Fitting a helical minibinder to the surface of RuvC

Target sequence: MRILGIDPGIACTGWGVVNSQGGHEFTVCDYGSLVTPKEDTLPLRLLAIYQGITSLVDTYCPDLIGVEEIFFAKNVKTAISVGHARGVCLLVGGEKGIRVEEVTPLQVKSYIVGYGNATKEQVGMMVKSILGLQIVPEPDDVCDALAIAISAGIKRSFEDAIERNPDIFS

Starting binder sequence: QELTKEELAKKIYREAKKEYEKEYREAKKESGDDEDSEERREEIRREGLFKLALAFENYGFDPDEGFRIVADER

In silico complex, binder last:
Amino acid sequence: MRILGIDPGIACTGWGVVNSQGGHEFTVCDYGSLVTPKEDTLPLRLLAIYQGITSLVDTYCPDLIGVEEIFFAKNVKTAISVGHARGVCLLVGGEKGIRVEEVTPLQVKSYIVGYGNATKEQVGMMVKSILGLQIVPEPDDVCDALAIAISAGIKRSFEDAIERNPDIFS
Amino acid sequence: QELTKEELAKKIYREAKKEYEKEYREAKKESGDDEDSEERREEIRREGLFKLALAFENYGFDPDEGFRIVADER
Repeated sequence: MRILGIDPGIACTGWGVVNSQGGHEFTVCDYGSLVTPKEDTLPLRLLAIYQGITSLVDTYCPDLIGVEEIFFAKNVKTAISVGHARGVCLLVGGEKGIRVEEVTPLQVKSYIVGYGNATKEQVGMMVKSILGLQIVPEPDDVCDALAIAISAGIKRSFEDAIERNPDIFS
Repeated sequence: QELTKEELAKKIYREAKKEYEKEYREAKKESGDDEDSEERREEIRREGLFKLALAFENYGFDPDEGFRIVADER
């Protein structure tokens, strides 16, 4: 299973493509950033993100798109801005017929490190370890996108197993 | 390893079920009997199942295999 993880942002959208081998076994395919010019209007910046994500989908042919849920934003303007970029990513998923898996920041930490109060540094170290990288990926948006991709793959696998066994706690 | 795969899976399941049942009881006390809803119970159940699946993964099980082993425990 190939997963495209996206950390949305108007100025910078991080992305990462990983292949799932099952469980916590992943390999990196590619990663990078989509950067939009600050002098462009919001509609043009959103168009650039849409075109960039569409190109990534066409290039890597992912089976799953992972995105982070917006959770407990303290700054409404920041939450709205991220929401615009995130909406464009969801639109590409809908247009291309690719399942979108949403993960919370808590789920990312729980699935990658094993507990929900993990630090960002611990998540980055686990991303490096899982993917066999020499350094923690930079910038933070790229590392976060890879973490989202891994987490979305794990979450999808758990949902499939749960759907096959719905009455375990009965 | 001192435990068989089956014994380990059942141990993991019993601990996860205890935690789920505790969360269910605490939620019911906070909501009261009249305010308890099927949606909240389902939410607690799914969270417990995600935690169980994660626990199996952390011990090296395929979650499907873990669930199949413990299906007879209930």

The target is RuvC from Bacillota, an endonuclease that resolves Holliday junctions, and the binder is a 74-residue miniprotein with three helices. The site on RuvC includes a helical stretch running from I154 to R164 and the loop that follows it, N165 to S170. Beside these lie the target's S110, Y111 and G114, and a loop carrying H24. All structures here are models, and every effect on binding is a prediction drawn from them, with nothing measured.

Each mutant is compared with the parent sequence, meaning the best design so far. At the outset this is the starting binder, which the modeling cannot place on the target with confidence.

The swap R46V, in the binder's second helix, is predicted to diminish binding. It trades a long, positive side chain for a short, branched one that is less suited to a helix. Neither version docks reliably, so no particular contact can be blamed.

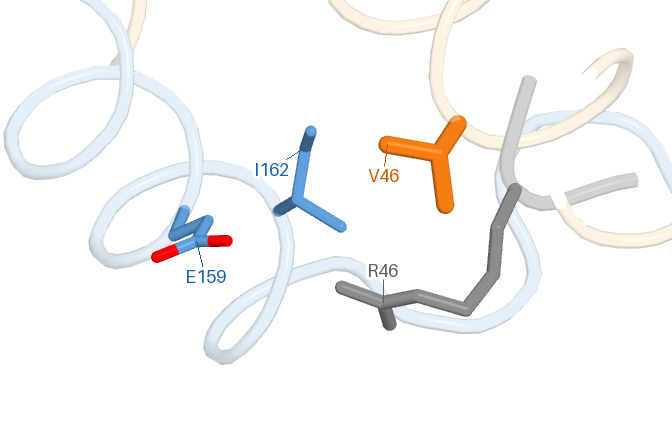
The R46V swap near target E159 and I162, with the old side chain in gray, the new one in orange and target residues in blue. Dashes in these pictures mark polar contacts in a single prediction; the text goes by what most predictions agree on, which may be fewer bonds.

F67L, in the third helix, underperforms in silico. Leucine keeps the position hydrophobic but offers less surface than the aromatic ring. The placement of the binder remains uncertain, which leaves the cause open.

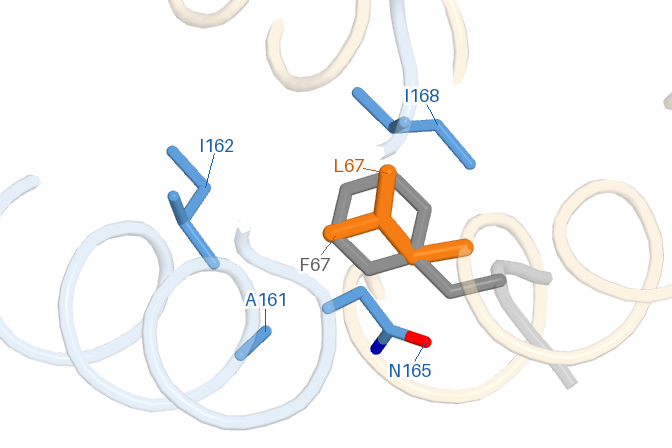
The F67L swap with target A161, I162, N165 and I168.

Together, D64V and F67V are expected to reduce affinity. The third helix gives up a negative charge and an aromatic ring for two valines, and again no dependable pose emerges. The effects of the two swaps cannot be separated.

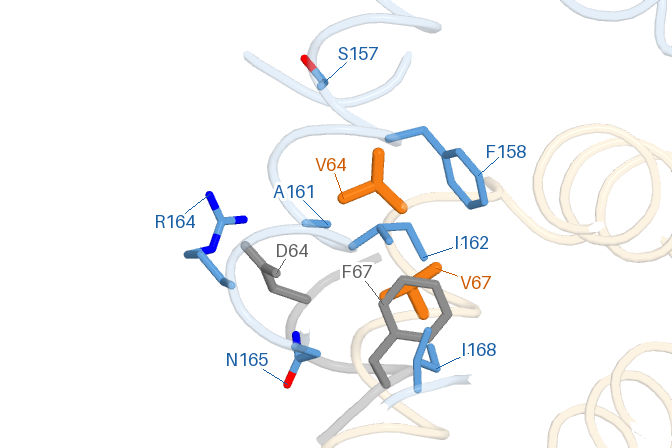
The D64V and F67V swaps with target residues including A161, I162, R164 and I168.

R74N, at the binder's C-terminus, is predicted to boost binding. The binder now takes up a defined position, in which N74 forms a hydrogen bond to the backbone of target D167. A short, neutral amide may suit the exposed backbone of this loop better than a long, charged arginine, although one bond hardly explains so broad a change. This mutant becomes the parent sequence.

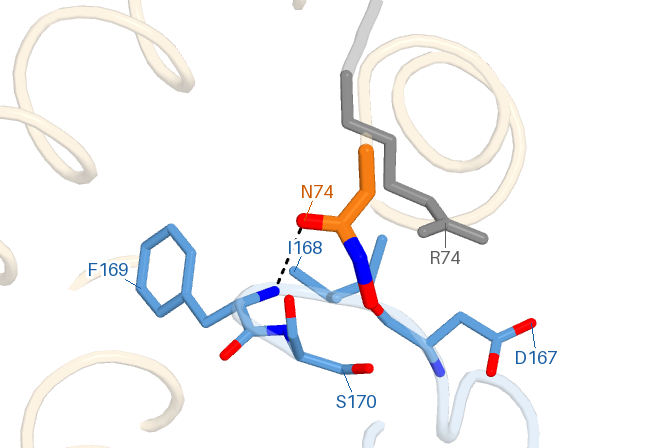
The R74N swap with target D167, I168, F169 and S170.

Binding is predicted to diminish with D64I. In the parent sequence, the binder's D64 rests against target A161 and forms a salt bridge with target R164. Isoleucine cannot pair with that charge, and the mutant has no reliable pose. A need for the acid would also fit the earlier double mutant containing D64V.

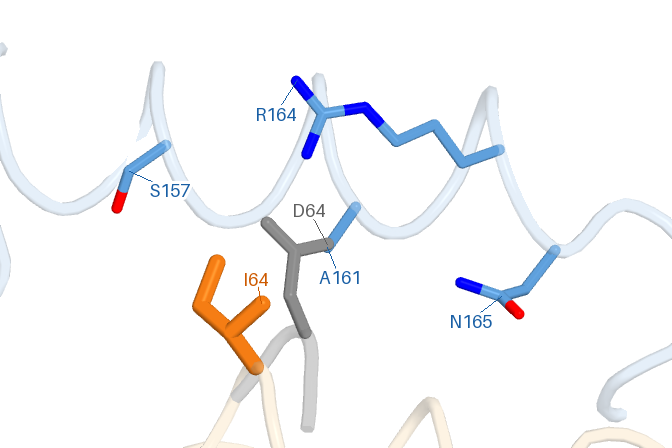
The D64I swap with target S157, A161, R164 and N165.

N74Q leaves predicted binding about the same. Glutamine carries the same amide one carbon farther out, and it only grazes target residues D167 to S170, without the hydrogen bond to D167. That particular bond therefore seems dispensable. The parent sequence keeps N74.

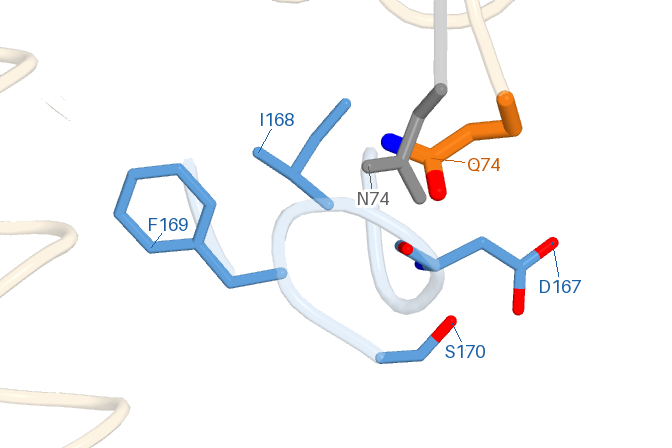
The N74Q swap with the target loop from D167 to S170.

The double mutant carrying L54N and N58Q, both in the second helix, outperforms in silico. The binder's L54 lay against target S110 and F158. N54 keeps the F158 contact, adds one with target Y111 and hydrogen bonds to the backbone of S110. Meanwhile, the longer Q58 settles against target G114, which N58 scarcely reached. This edge of the site appears to reward amides that can reach its backbone, though neither swap can take the credit alone. Both are carried forward.

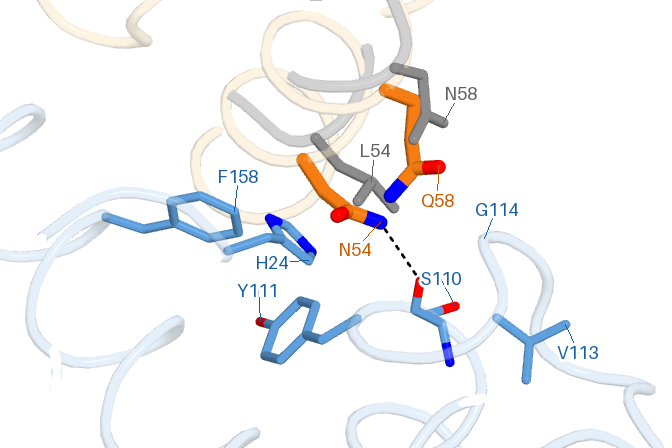
The L54N and N58Q swaps with target residues including S110, Y111, G114 and F158.

N54V is expected to reduce affinity sharply. Valine has no polar group to replace the bond from N54 to target S110, and the binder no longer docks reliably. Because the nonpolar leucine did allow a pose, the missing bond is probably only part of the cause. Valine's short, branched shape may also fit poorly against target Y111 and F158.

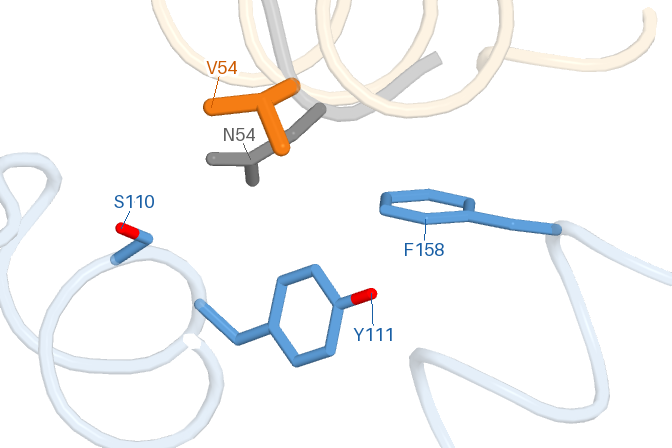
The N54V swap with target S110, Y111 and F158.

F50L, also in the second helix, is predicted to boost binding. The binder's F50 touched target K155, F158, E159 and I162, and leucine keeps all of these contacts except E159. The salt bridge between binder R46 and target E159 disappears as well. Lost contacts do not explain a gain, but the smaller side chain may sit more comfortably against the target helix. L50 joins the parent sequence.

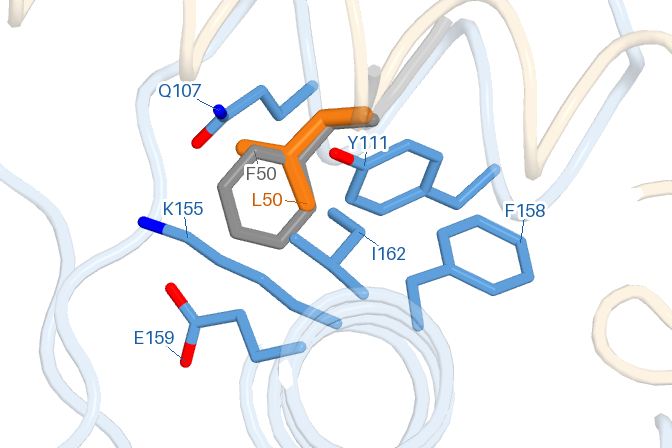
The F50L swap with target residues including K155, F158, E159 and I162.

With P63M, in the third helix, the design underperforms in silico. Proline packs against target F158, while methionine also reaches target S157 and A161. However, the neighboring binder residue D64 loses its own contact with A161. A wider reach is evidently not enough, perhaps because the rigid proline helps set the start of this helix.

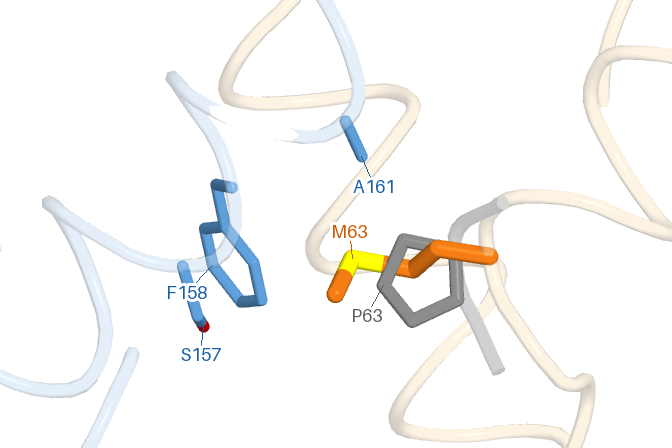
The P63M swap with target S157, F158 and A161.

A large loss of affinity is expected from A71P, later in the same helix. Alanine makes only glancing contact with target I168, yet the mutant cannot be placed with confidence. The likely cause lies in the binder's own fold, since proline lacks the backbone NH needed to continue a helix.

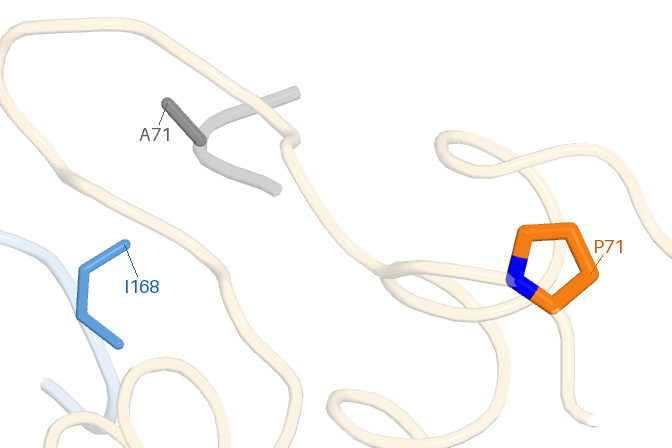
The A71P swap, laid onto the pose of the parent sequence, with target I168.

R45P, in the second helix, is predicted to diminish binding greatly. The binder's R45 hydrogen bonds to the backbone of target P166 and I168 and lies against target F169. Proline cannot donate those bonds and is also likely to distort the helix. Either effect could explain why no trustworthy pose remains.

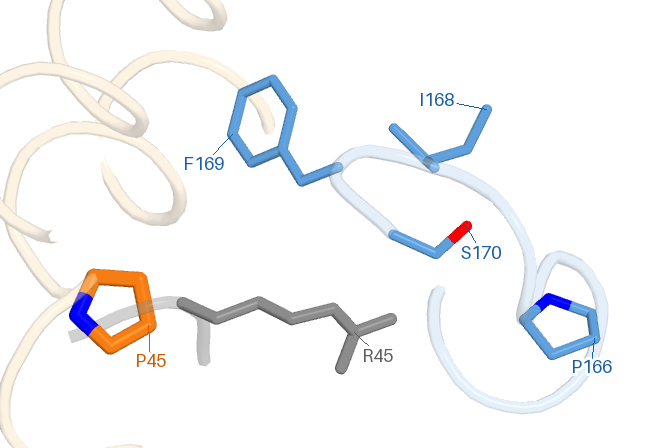
The R45P swap, laid onto the pose of the parent sequence, with target P166, I168, F169 and S170.

The A53M mutant underperforms in silico by a wide margin. Both side chains touch target F158, but the contacts around them shift. Binder L50 leaves target K155 and I162 for Y111, and binder L52 loses target F169. New contacts, from binder L49 to F158 and from binder R46 to E159, do not compensate. The pattern suggests that alanine's small size lets the second helix lie close, while methionine pushes it out of position.

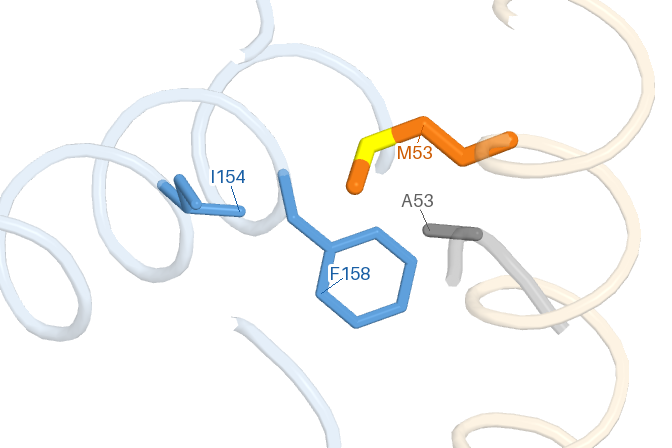
The A53M swap with target I154 and F158.

S31A, in the first helix, makes no appreciable difference to predicted binding. Neither side chain has a lasting contact with the target. Elsewhere, binder R46 regains its salt bridge with target E159, and binder R45 loses its packing against target F169, with no net effect. The parent sequence retains S31.

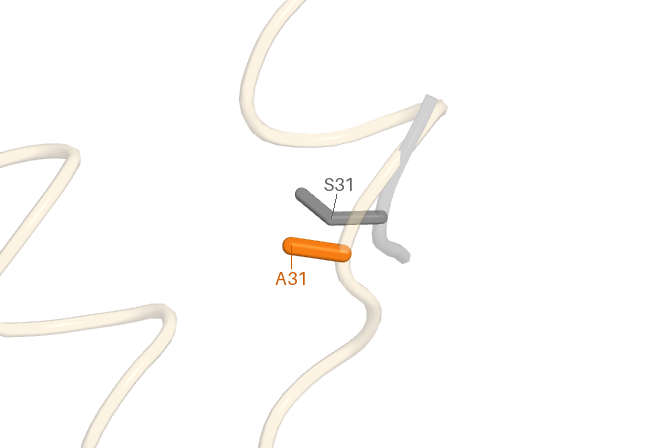
The S31A swap, with no target residue close enough to be drawn.

L49F, in the second helix, is expected to reduce affinity severely. The binder's L49 fits among target I162, I168 and F169, where the target helix meets its trailing loop. With phenylalanine there, the pose becomes uncertain. The ring is hydrophobic too, so its bulk and rigidity are the likelier problem.

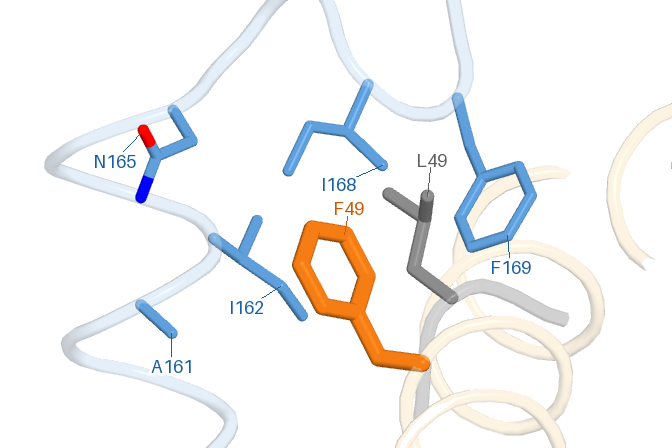
The L49F swap with target residues including I162, I168 and F169.

E57Y, toward the end of the second helix, is expected to enhance affinity. Glutamate hydrogen bonded to target H24 and packed against H24 and F158. Tyrosine keeps both packing contacts, bonds to H24 through its own backbone and also reaches target I154. Next door, binder Q58 exchanges a hydrogen bond to the backbone of target G114 for bonds to the backbone of S110 and Y111. An aromatic ring plausibly covers this largely nonpolar patch better than a carboxylate does. Y57 is carried forward.

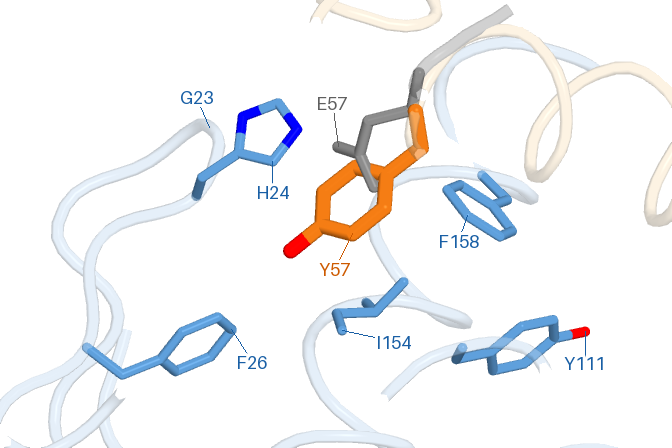
The E57Y swap with target residues including H24, I154 and F158.

The best design overall combines F50L, L54N, E57Y, N58Q and R74N. It far outperforms the starting binder in silico, and its interface is predicted with confidence.

Final binder sequence: QELTKEELAKKIYREAKKEYEKEYREAKKESGDDEDSEERREEIRREGLLKLANAFYQYGFDPDEGFRIVADEN

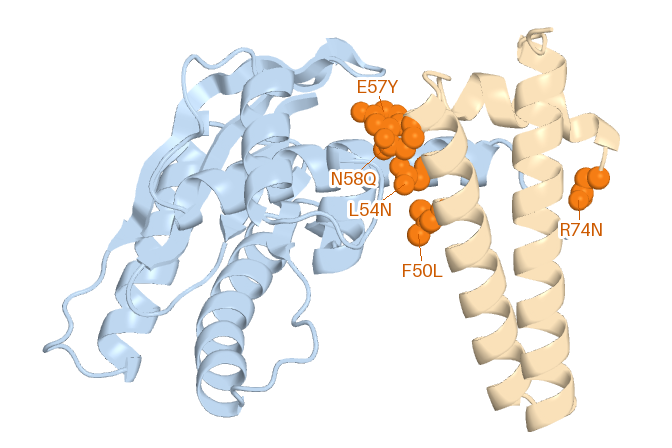
The final complex, with the target in pale blue, the binder in pale orange and the side chains that differ from the start as orange spheres.

For this target, the predictions favor a closely fitted hydrophobic center around target F158 and I162. The binder's second helix supplies leucines at 49 and 50, a small alanine at 53 and a tyrosine at 57 that extends toward target H24 and I154. From the third helix, P63 meets target F158, and F67 covers target A161, I162 and I168. Target F169 forms a second hydrophobic anchor, enclosed by binder Y13, K17, Y20, R45, L49 and L52.

Around this center, the models favor polar side chains that can reach the target's backbone: amides at 54 and 58 for S110 and Y111, and arginine at 45 for the terminal loop. At 74, either amide serves. An acid at 64 pairs with target R164. Binder R46 pairs with target E159 and fares better than valine, though that salt bridge comes and goes without tracking the outcome.

The predictions disfavor extra bulk at 49, 50, 53 and 63, smaller side chains at 67, valine at 54, a hydrophobic residue at 64, and proline within the helices at 45 or 71.